Side-chain swaps in a nanobody against a Paenarthrobacter protein

The target was an FDX-ACB domain-containing protein from Paenarthrobacter, possibly a single domain of it.

Target sequence: MPSIRRDLSIVVAEDVDAELLGDRVRTVLAGRANDLESVELLALTTCNQLPAAARHRLRIRAGQANALIRLVLRPLGRTMTDSEANQIRDDVYLALHEGPVKDLIVK

Starting nanobody, numbered sequentially: QVQLQESGGGLVQPGGSLRLSCAASGLSVLTSIKSWYRQAPGKERELVATTGGILGTTQYADSVKGRFTISRDNAKNTVSLQMNSLKPEDTAVYYCNLERLRGGELVSYWGQGTQVTVSS

Predicted complex (target, then binder):
Amino acid sequence: MPSIRRDLSIVVAEDVDAELLGDRVRTVLAGRANDLESVELLALTTCNQLPAAARHRLRIRAGQANALIRLVLRPLGRTMTDSEANQIRDDVYLALHEGPVKDLIVK
Amino acid sequence: QVQLQESGGGLVQPGGSLRLSCAASGLSVLTSIKSWYRQAPGKERELVATTGGILGTTQYADSVKGRFTISRDNAKNTVSLQMNSLKPEDTAVYYCNLERLRGGELVSYWGQGTQVTVSS
């Protein structure tokens, strides 16, 4: 059965790894975690590695990083809509993102 | 249906403490931006404290820093505000606010409010 993928960028502590992210995502999703096959950490860019403009835009601080993560969803015995997958992504974003939220939404 | 119910308000002397609680049903505090606002008579509603998800940044109004603490209990799906060293200026109706992303936009949900009165 084909998987559904959703990518998101979040500001997190720079010492995060894929196992810790996976645990946090499963906690956030609770019962919906049954649809989660994996969480992949695609890139981790620390504050010191970002250009000054990106640091300002993200309001990222020392000790933090911008993480690009992929949620791999594989619903069991049912079809998942794009709307449902998007809600999962948005819920994970709001729960785990350590930076400002409103600027990213308004833009 | 989303419902937010505040509790813990009341009358307290200056220097005292109160703990406000907000019980949520119909949405998770974990996947929400959690805030407390207050509104004194004749004034605009103002942000008191706000915090994001599991690891979200917590922010406080300058007037309450060091005295108030926002917290959450994921198992009970509640958000709390511990208010210490209360002053008469803290007298207000306190409102719980949760915001969730729906269709790419933040949607706000509000409680009914709980009165806090700090007076001799």
């Amino acid at each position: 059965m084909p998987s559904i993928r959703r990518d998101l960028s979040i500001v997190v502590a720079e010492d995060v790894d894929a196992e810790l992210l996976g645990d946090r995502v499963r906690t956030v999703l609770a019962g919906r975690a049954n649809d989660l096959e994996s969480v992949e950490l695609l890139a981790l860019t620390t504050c010191n590695q970002l250009p000054a403009a990106a640091r300002h835009r993200l309001r990222i601080r020392a000790g933090q990083a911008n993480a690009l993560i992929r949620l791999v969803l594989r619903p069991l015995g049912r079809t998942m809509t794009d709307s449902e997958a998007n809600q999962i992504r948005d819920d994970v974003y709001l729960a785990l993102h350590e930076g400002p939220v409103k600027d990213l939404i308004v833009k | 249906q989303v419902q937010l119910q505040e509790s813990g308000g009341g009358l307290v002397q200056p220097g005292g403490s109160l703990r406000l609680s907000c019980a949520a049903s119909g949405l998770s505090v974990l996947t929400s931006i959690k805030s407390w606002y207050r509104q004194a008579p004749g004034k605009e509603r103002e942000l008191v404290a706000t915090t994001g998800g599991i690891l979200g940044t917590t922010q406080y109004a300058d007037s309450v820093k060091g005295r108030f603490t926002i917290s959450r209990d994921n198992a009970k799906n509640t958000v709390s505000l511990q208010m210490n060293s209360l002053k008469p200026e803290d007298t207000a109706v306190y409102y719980c606010n949760l915001e969730r992303l729906r269709g790419g936009e933040l949607v706000s949900y509000w409680g009914q409010g709980t009165q806090v009165t700090v007076s001799s």

All structures and binding outcomes here are computed predictions, with no experimental measurement behind them.

The first candidate made the CDR3 swaps R100→K, L101→I, G104→L and L106→V. It was predicted to bind far worse than the parent, meaning the best design so far, and had no reliable docked position. In the parent, R100 formed a salt bridge with target D91, L106 rested on target I105, and G104 hardly met the target. L101 lay against target D90, L94 and I105, its backbone hydrogen-bonded to target Q87. Even conservative swaps alter reach and branching, but no single cause could be identified.

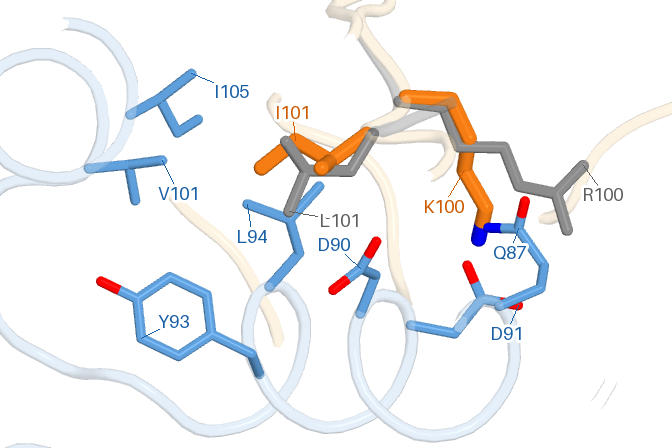
L101→I and R100→K laid onto the parent's pose near target Q87, D91 and L94, with old side chains gray, new ones orange and target residues blue. Throughout, dashed lines are the polar contacts of just the one model drawn; only those that persist from model to model count as bonds in the text.

The next candidate combined T31→N, I33→V, T57→Y and L101→R. Its complex with the target was modelled as far weaker than the parent's, with no dependable pose. The parent's T31 touched target D91, I33 covered target L94 and V101, and T57 hydrogen-bonded to the backbone of target E98. Shortening I33 and placing a charge at 101 may both have spoiled the fit around those hydrophobic target residues.

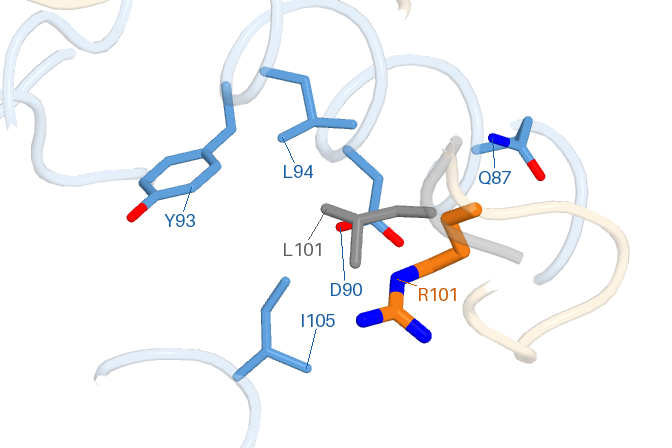
L101→R laid onto the parent's pose near target D90, L94 and I105.

The candidate with L30→K and L106→F showed greatly reduced predicted binding, and its placement was uncertain. Both leucines had made nonpolar contacts, L30 with target V28 and L106 with target I105. A charged lysine is a poor partner for valine, although its effect could not be separated from that of the larger ring at 106.

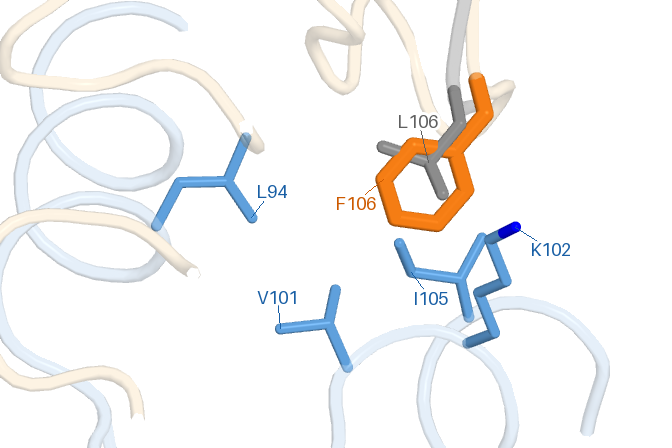
L106→F laid onto the parent's pose near target L94, K102 and I105.

With L30→W and L101→W, the nanobody was expected to bind far worse, again without a trustworthy pose. Tryptophan kept both positions hydrophobic but added a broad, rigid ring system. The space beside target V28, or among target D90, L94 and I105, may have been unable to accommodate it.

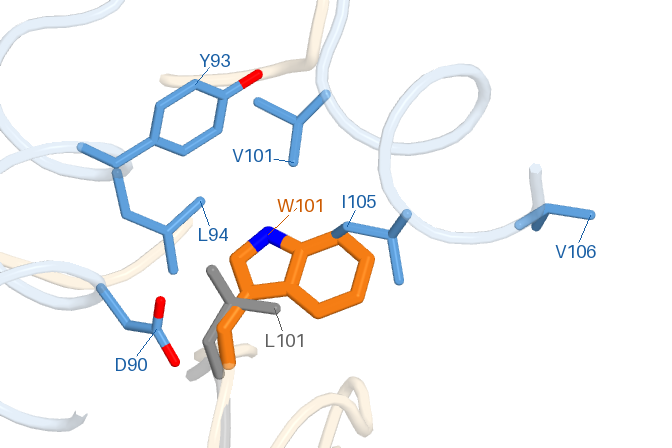
L101→W laid onto the parent's pose near target D90, Y93, L94 and I105.

Pairing T57→G with G104→K gave a complex predicted to be much less tight than the parent's, and no convincing arrangement emerged. Glycine removed the hydroxyl that had bonded to the backbone of target E98. Lysine added bulk where the binder had only grazed target D90 and I105, and losing glycine might also have restricted the shape of CDR3.

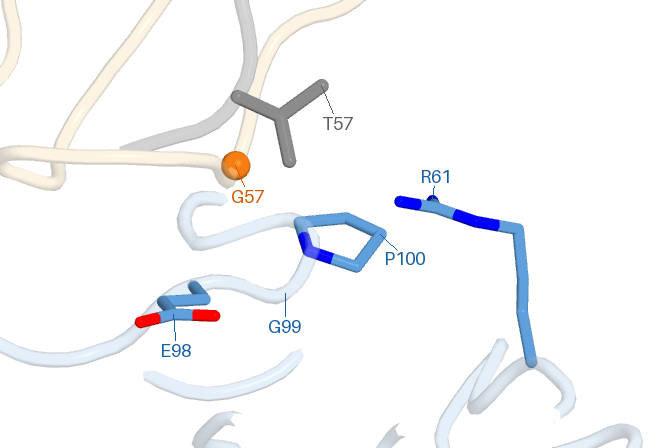
T57→G near target E98, G99 and P100.

The candidate carrying G52→R and L55→Y in CDR2 showed improved predicted binding and became the parent. G52 had made no lasting contact, whereas R52 lay along target L94 and V101 and hydrogen-bonded to the backbone of target H97 and G99. Arginine suits such an exposed loop, offering a long nonpolar stem and a tip that donates to carbonyls. Y55 kept leucine's contacts with target R24 and E98 and added a hydrogen bond to that arginine.

The binder also shifted, bringing L101 against target Y93. Hydrogen bonds from G53 to target L94 and from T57 to target E98 were lost, as was a salt bridge from E99 to target K102. The new contacts apparently outweighed these losses, though neither swap was tested alone.

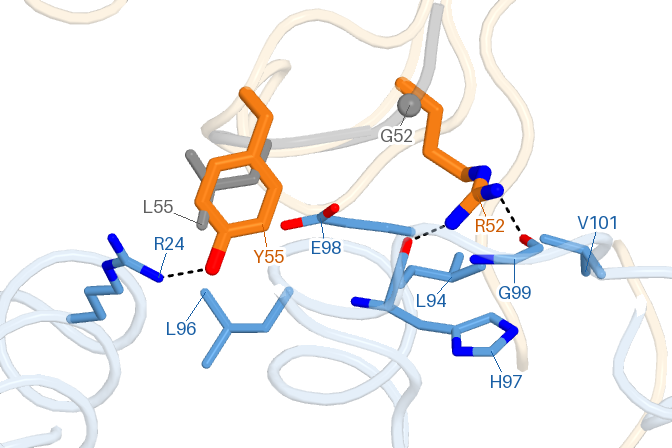
L55→Y and G52→R near target R24, H97, E98, G99 and V101.

The swaps L30→F, Y55→V, R100→S and L101→D produced a candidate predicted to bind far worse, with no well-defined pose. They enlarged the side chain beside target V28 and removed the groups bonded to target R24 and D91. Aspartate at 101 was a plausible culprit, since it put a negative charge where leucine had lain against acidic target D90 and hydrophobic target L94.

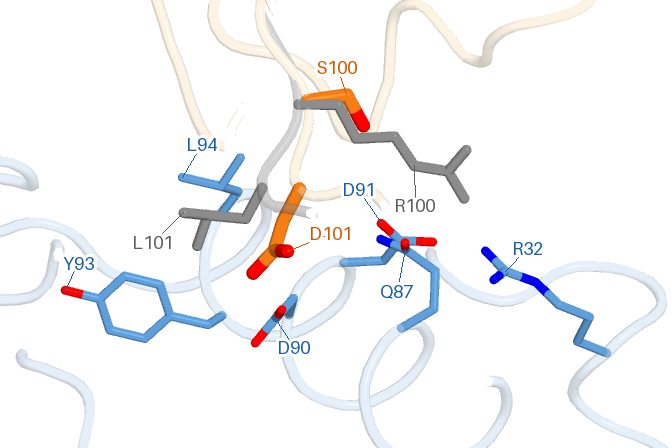
L101→D and R100→S laid onto the parent's pose near target D90, D91 and L94.

For T31→I, I54→M, R100→L and G103→N together, the modelled complex was less tight than the parent's. I31 still met target D91, but without a hydroxyl to suit that acid. M54 kept the backbone hydrogen bond to target A95 while trading contact with target L96 for target T27. L100 gave up arginine's salt bridge with target D91 and made little contact in return, N103 only brushed target S83, and L101 left target Y93. The added hydrophobic groups seemed to find little to cover.

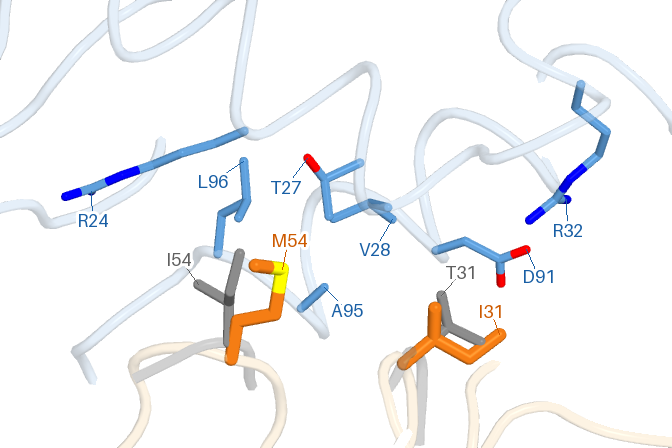
I54→M and T31→I near target T27, D91, A95 and L96.

The candidate with L30→I, Y55→L, R100→S and E105→Q showed stronger predicted binding and replaced the parent. Leucine at 30 had touched target V28, while isoleucine reached target T27 too, as I54 now did. The restored L55 kept target E98 but lost tyrosine's bond to target R24, and L101 drew away from target Y93. Position 105 made no steady contact before or after.

S100 gave up the salt bridge with target D91 and the contact with target Q87, but also removed a positive charge from beside target R32. Relief of that repulsion and broader packing at target T27 may have contributed. R100→S had also appeared in a much poorer candidate, so its setting mattered.

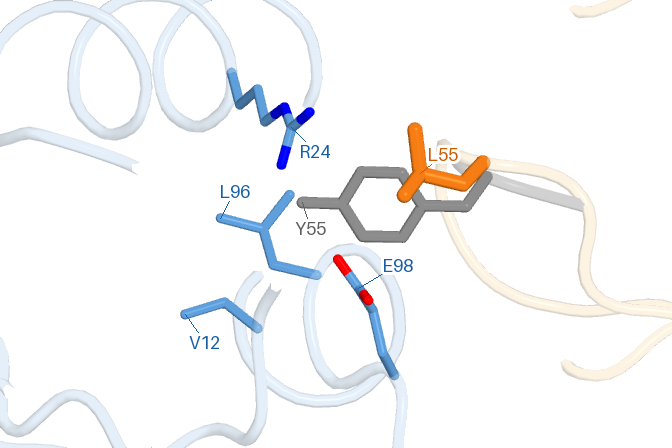
Y55→L near target R24, L96 and E98.

The R52→T and L106→F candidate was predicted to bind about as well as the parent, which was retained. Threonine lost arginine's hydrogen bonds to the backbone of target H97 and G99, while F106 lay on target L94 and K102 instead of I105. In a shifted pose, I33 exchanged target L94 for K102 and I54 left target T27, but L47 and T50 reached target V106 and L104, respectively. The new packing may have offset the losses, showing that R52 was replaceable and F106 tolerable in this combination.

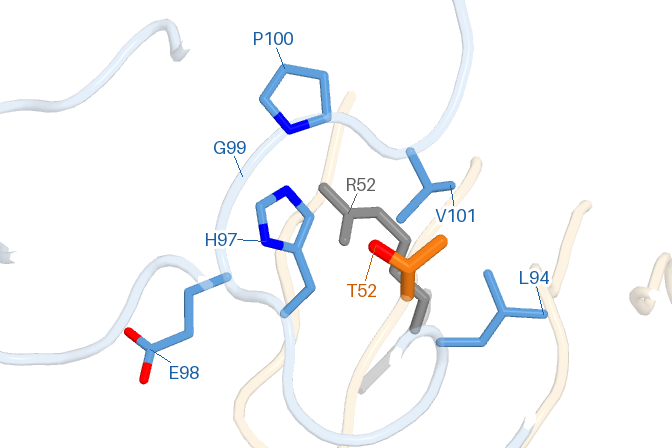
R52→T near target H97, G99 and V101.

Combining T31→I, L55→F, L101→F and R102→Y gave a complex computed to be weaker than the parent's. I31 and F101 kept their predecessors' partners, F55 added target R24 to its contact with target E98, and position 102 still only skimmed target Q87. These contacts did not explain the decline.

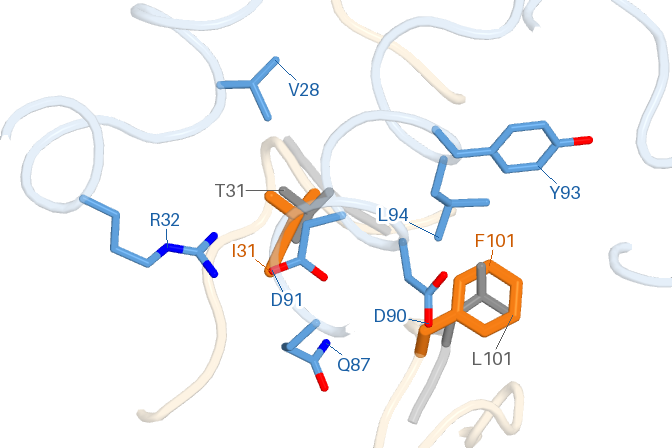
L101→F and T31→I near target Q87, D90, D91 and L94.

The candidate with T31→A and E99→D showed essentially unchanged predicted binding and was not carried forward. Alanine still touched target D91, suggesting that threonine's hydroxyl was dispensable, and position 99 stayed peripheral. I54 lost target L96, perhaps balanced by L101 regaining target Y93 and the backbone of G104 hydrogen-bonding to target D90.

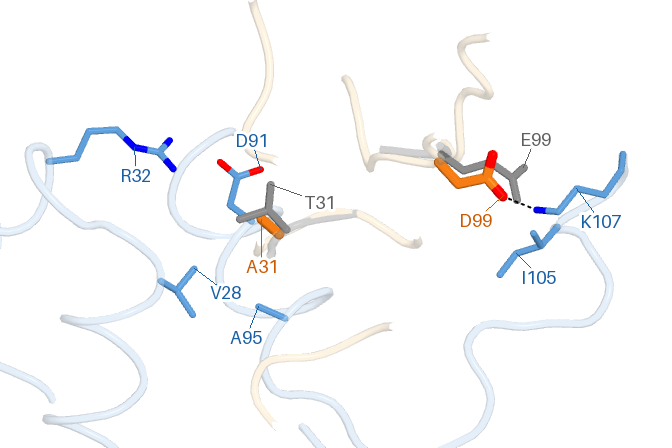
T31→A and E99→D near target V28, D91, A95 and K107.

With L55→G and E99→Q, the nanobody was expected to bind worse than the parent. Glycine had no side chain to rest against target E98, whereas Q99, like the glutamate, scarcely reached target L94. The lost packing at 55, perhaps with a looser CDR2, was the likelier explanation.

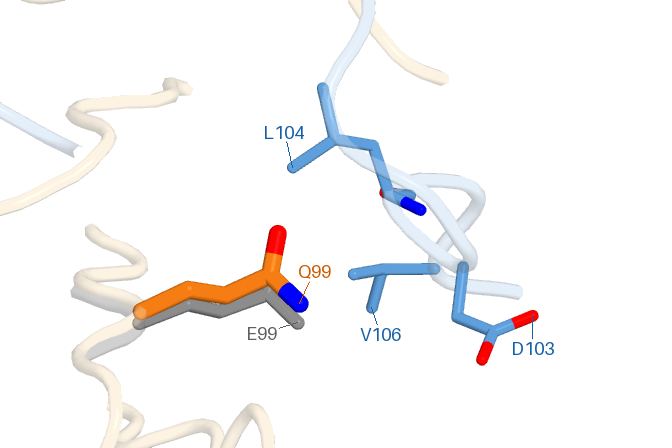
E99→Q near target D103, L104 and V106.

The complex formed with I30→T, I33→L, L55→M and R102→E was predicted to be far weaker than the parent's. The smaller, polar T30 lost target T27 and V28. L33 kept target L94 and V101, M55 moved from target E98 to R24, and E102 remained marginal. Although L106 gained target K102, R52 lost target V101 and I54 left target T27. The pattern suggested that contact with the helix bearing target T27 and V28 mattered.

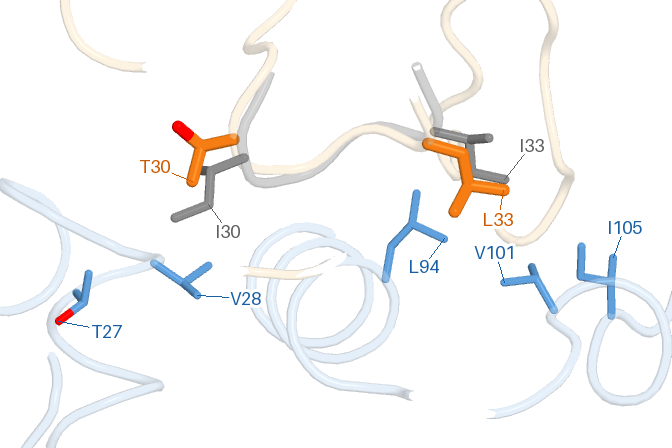
I33→L and I30→T near target T27, V28, L94 and V101.

The T31→K and S100→V candidate showed reduced predicted binding. K31 kept the contact with target D91, added a salt bridge to it and reached target V28. V100, like serine, was barely engaged, and I54 lost target L96. The new ion pair was not enough, possibly because lysine was costly to strip of water or disturbed nearby packing.

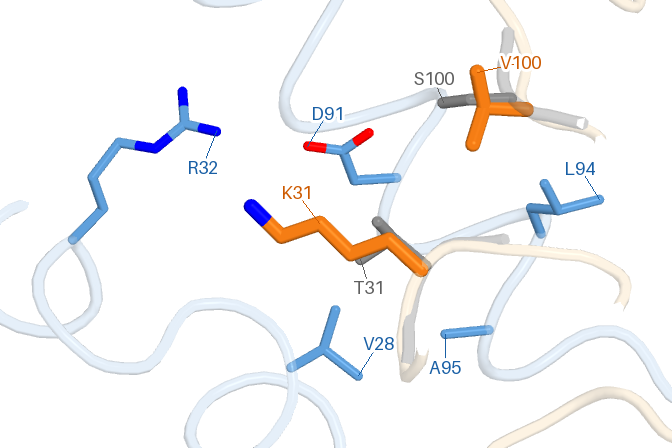
T31→K and S100→V near target V28, R32, D91 and L94.

The candidate with G103→L and L106→K was predicted to bind worse than the parent. G103 had brushed target Q87, and the leucine replacing it found no steady partner. K106 abandoned target I105 and only grazed target V101 and D103, so a nonpolar contact appeared to have been surrendered without compensation.

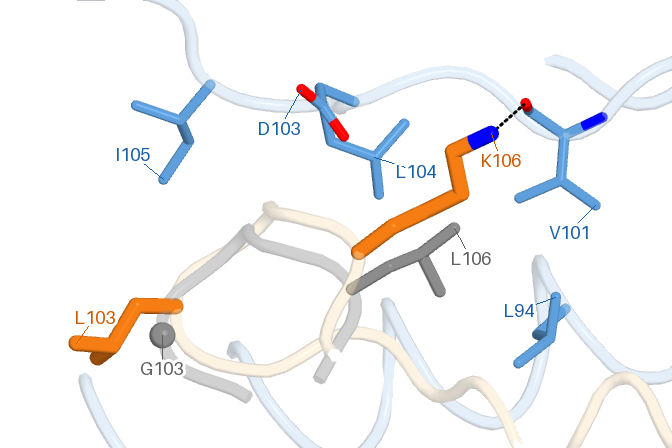
L106→K and G103→L near target V101, D103 and I105.

The best design overall was therefore the ninth candidate, which differed from the start by L30→I, G52→R, R100→S and E105→Q. It had a confidently modelled interface and was predicted to bind far better than the starting nanobody.

Final sequence: QVQLQESGGGLVQPGGSLRLSCAASGLSVITSIKSWYRQAPGKERELVATTRGILGTTQYADSVKGRFTISRDNAKNTVSLQMNSLKPEDTAVYYCNLESLRGGQLVSYWGQGTQVTVSS

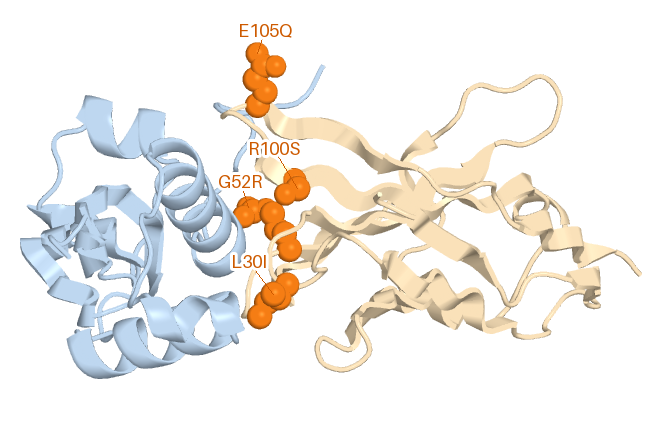
The final complex, with the target pale blue, the binder pale orange and the side chains that differ from the start as orange spheres.

Taken together, the predictions favored medium-sized aliphatic side chains across the target's helices and adjoining loop. These were I30 against target T27 and V28, I33 against target L94 and V101, I54 against target R24, T27 and L96, L55 against target E98, L101 against target D90 and L94, and L106 against target I105. The main polar links involved backbone atoms, joining I54 to target A95, L101 to target Q87, and the R52 side chain to target H97 and G99. Small residues suited positions 31 and 100 near target D91, where a salt bridge was not required.

The predictions disfavored candidates with charged residues at 30, 101 or 106, aromatic rings at 30 or 101, threonine at 30, larger residues at 31, or glycine at 55. Every candidate that replaced I33 or L101 fared worse. Because swaps always came in groups, these preferences remain inferences about individual positions.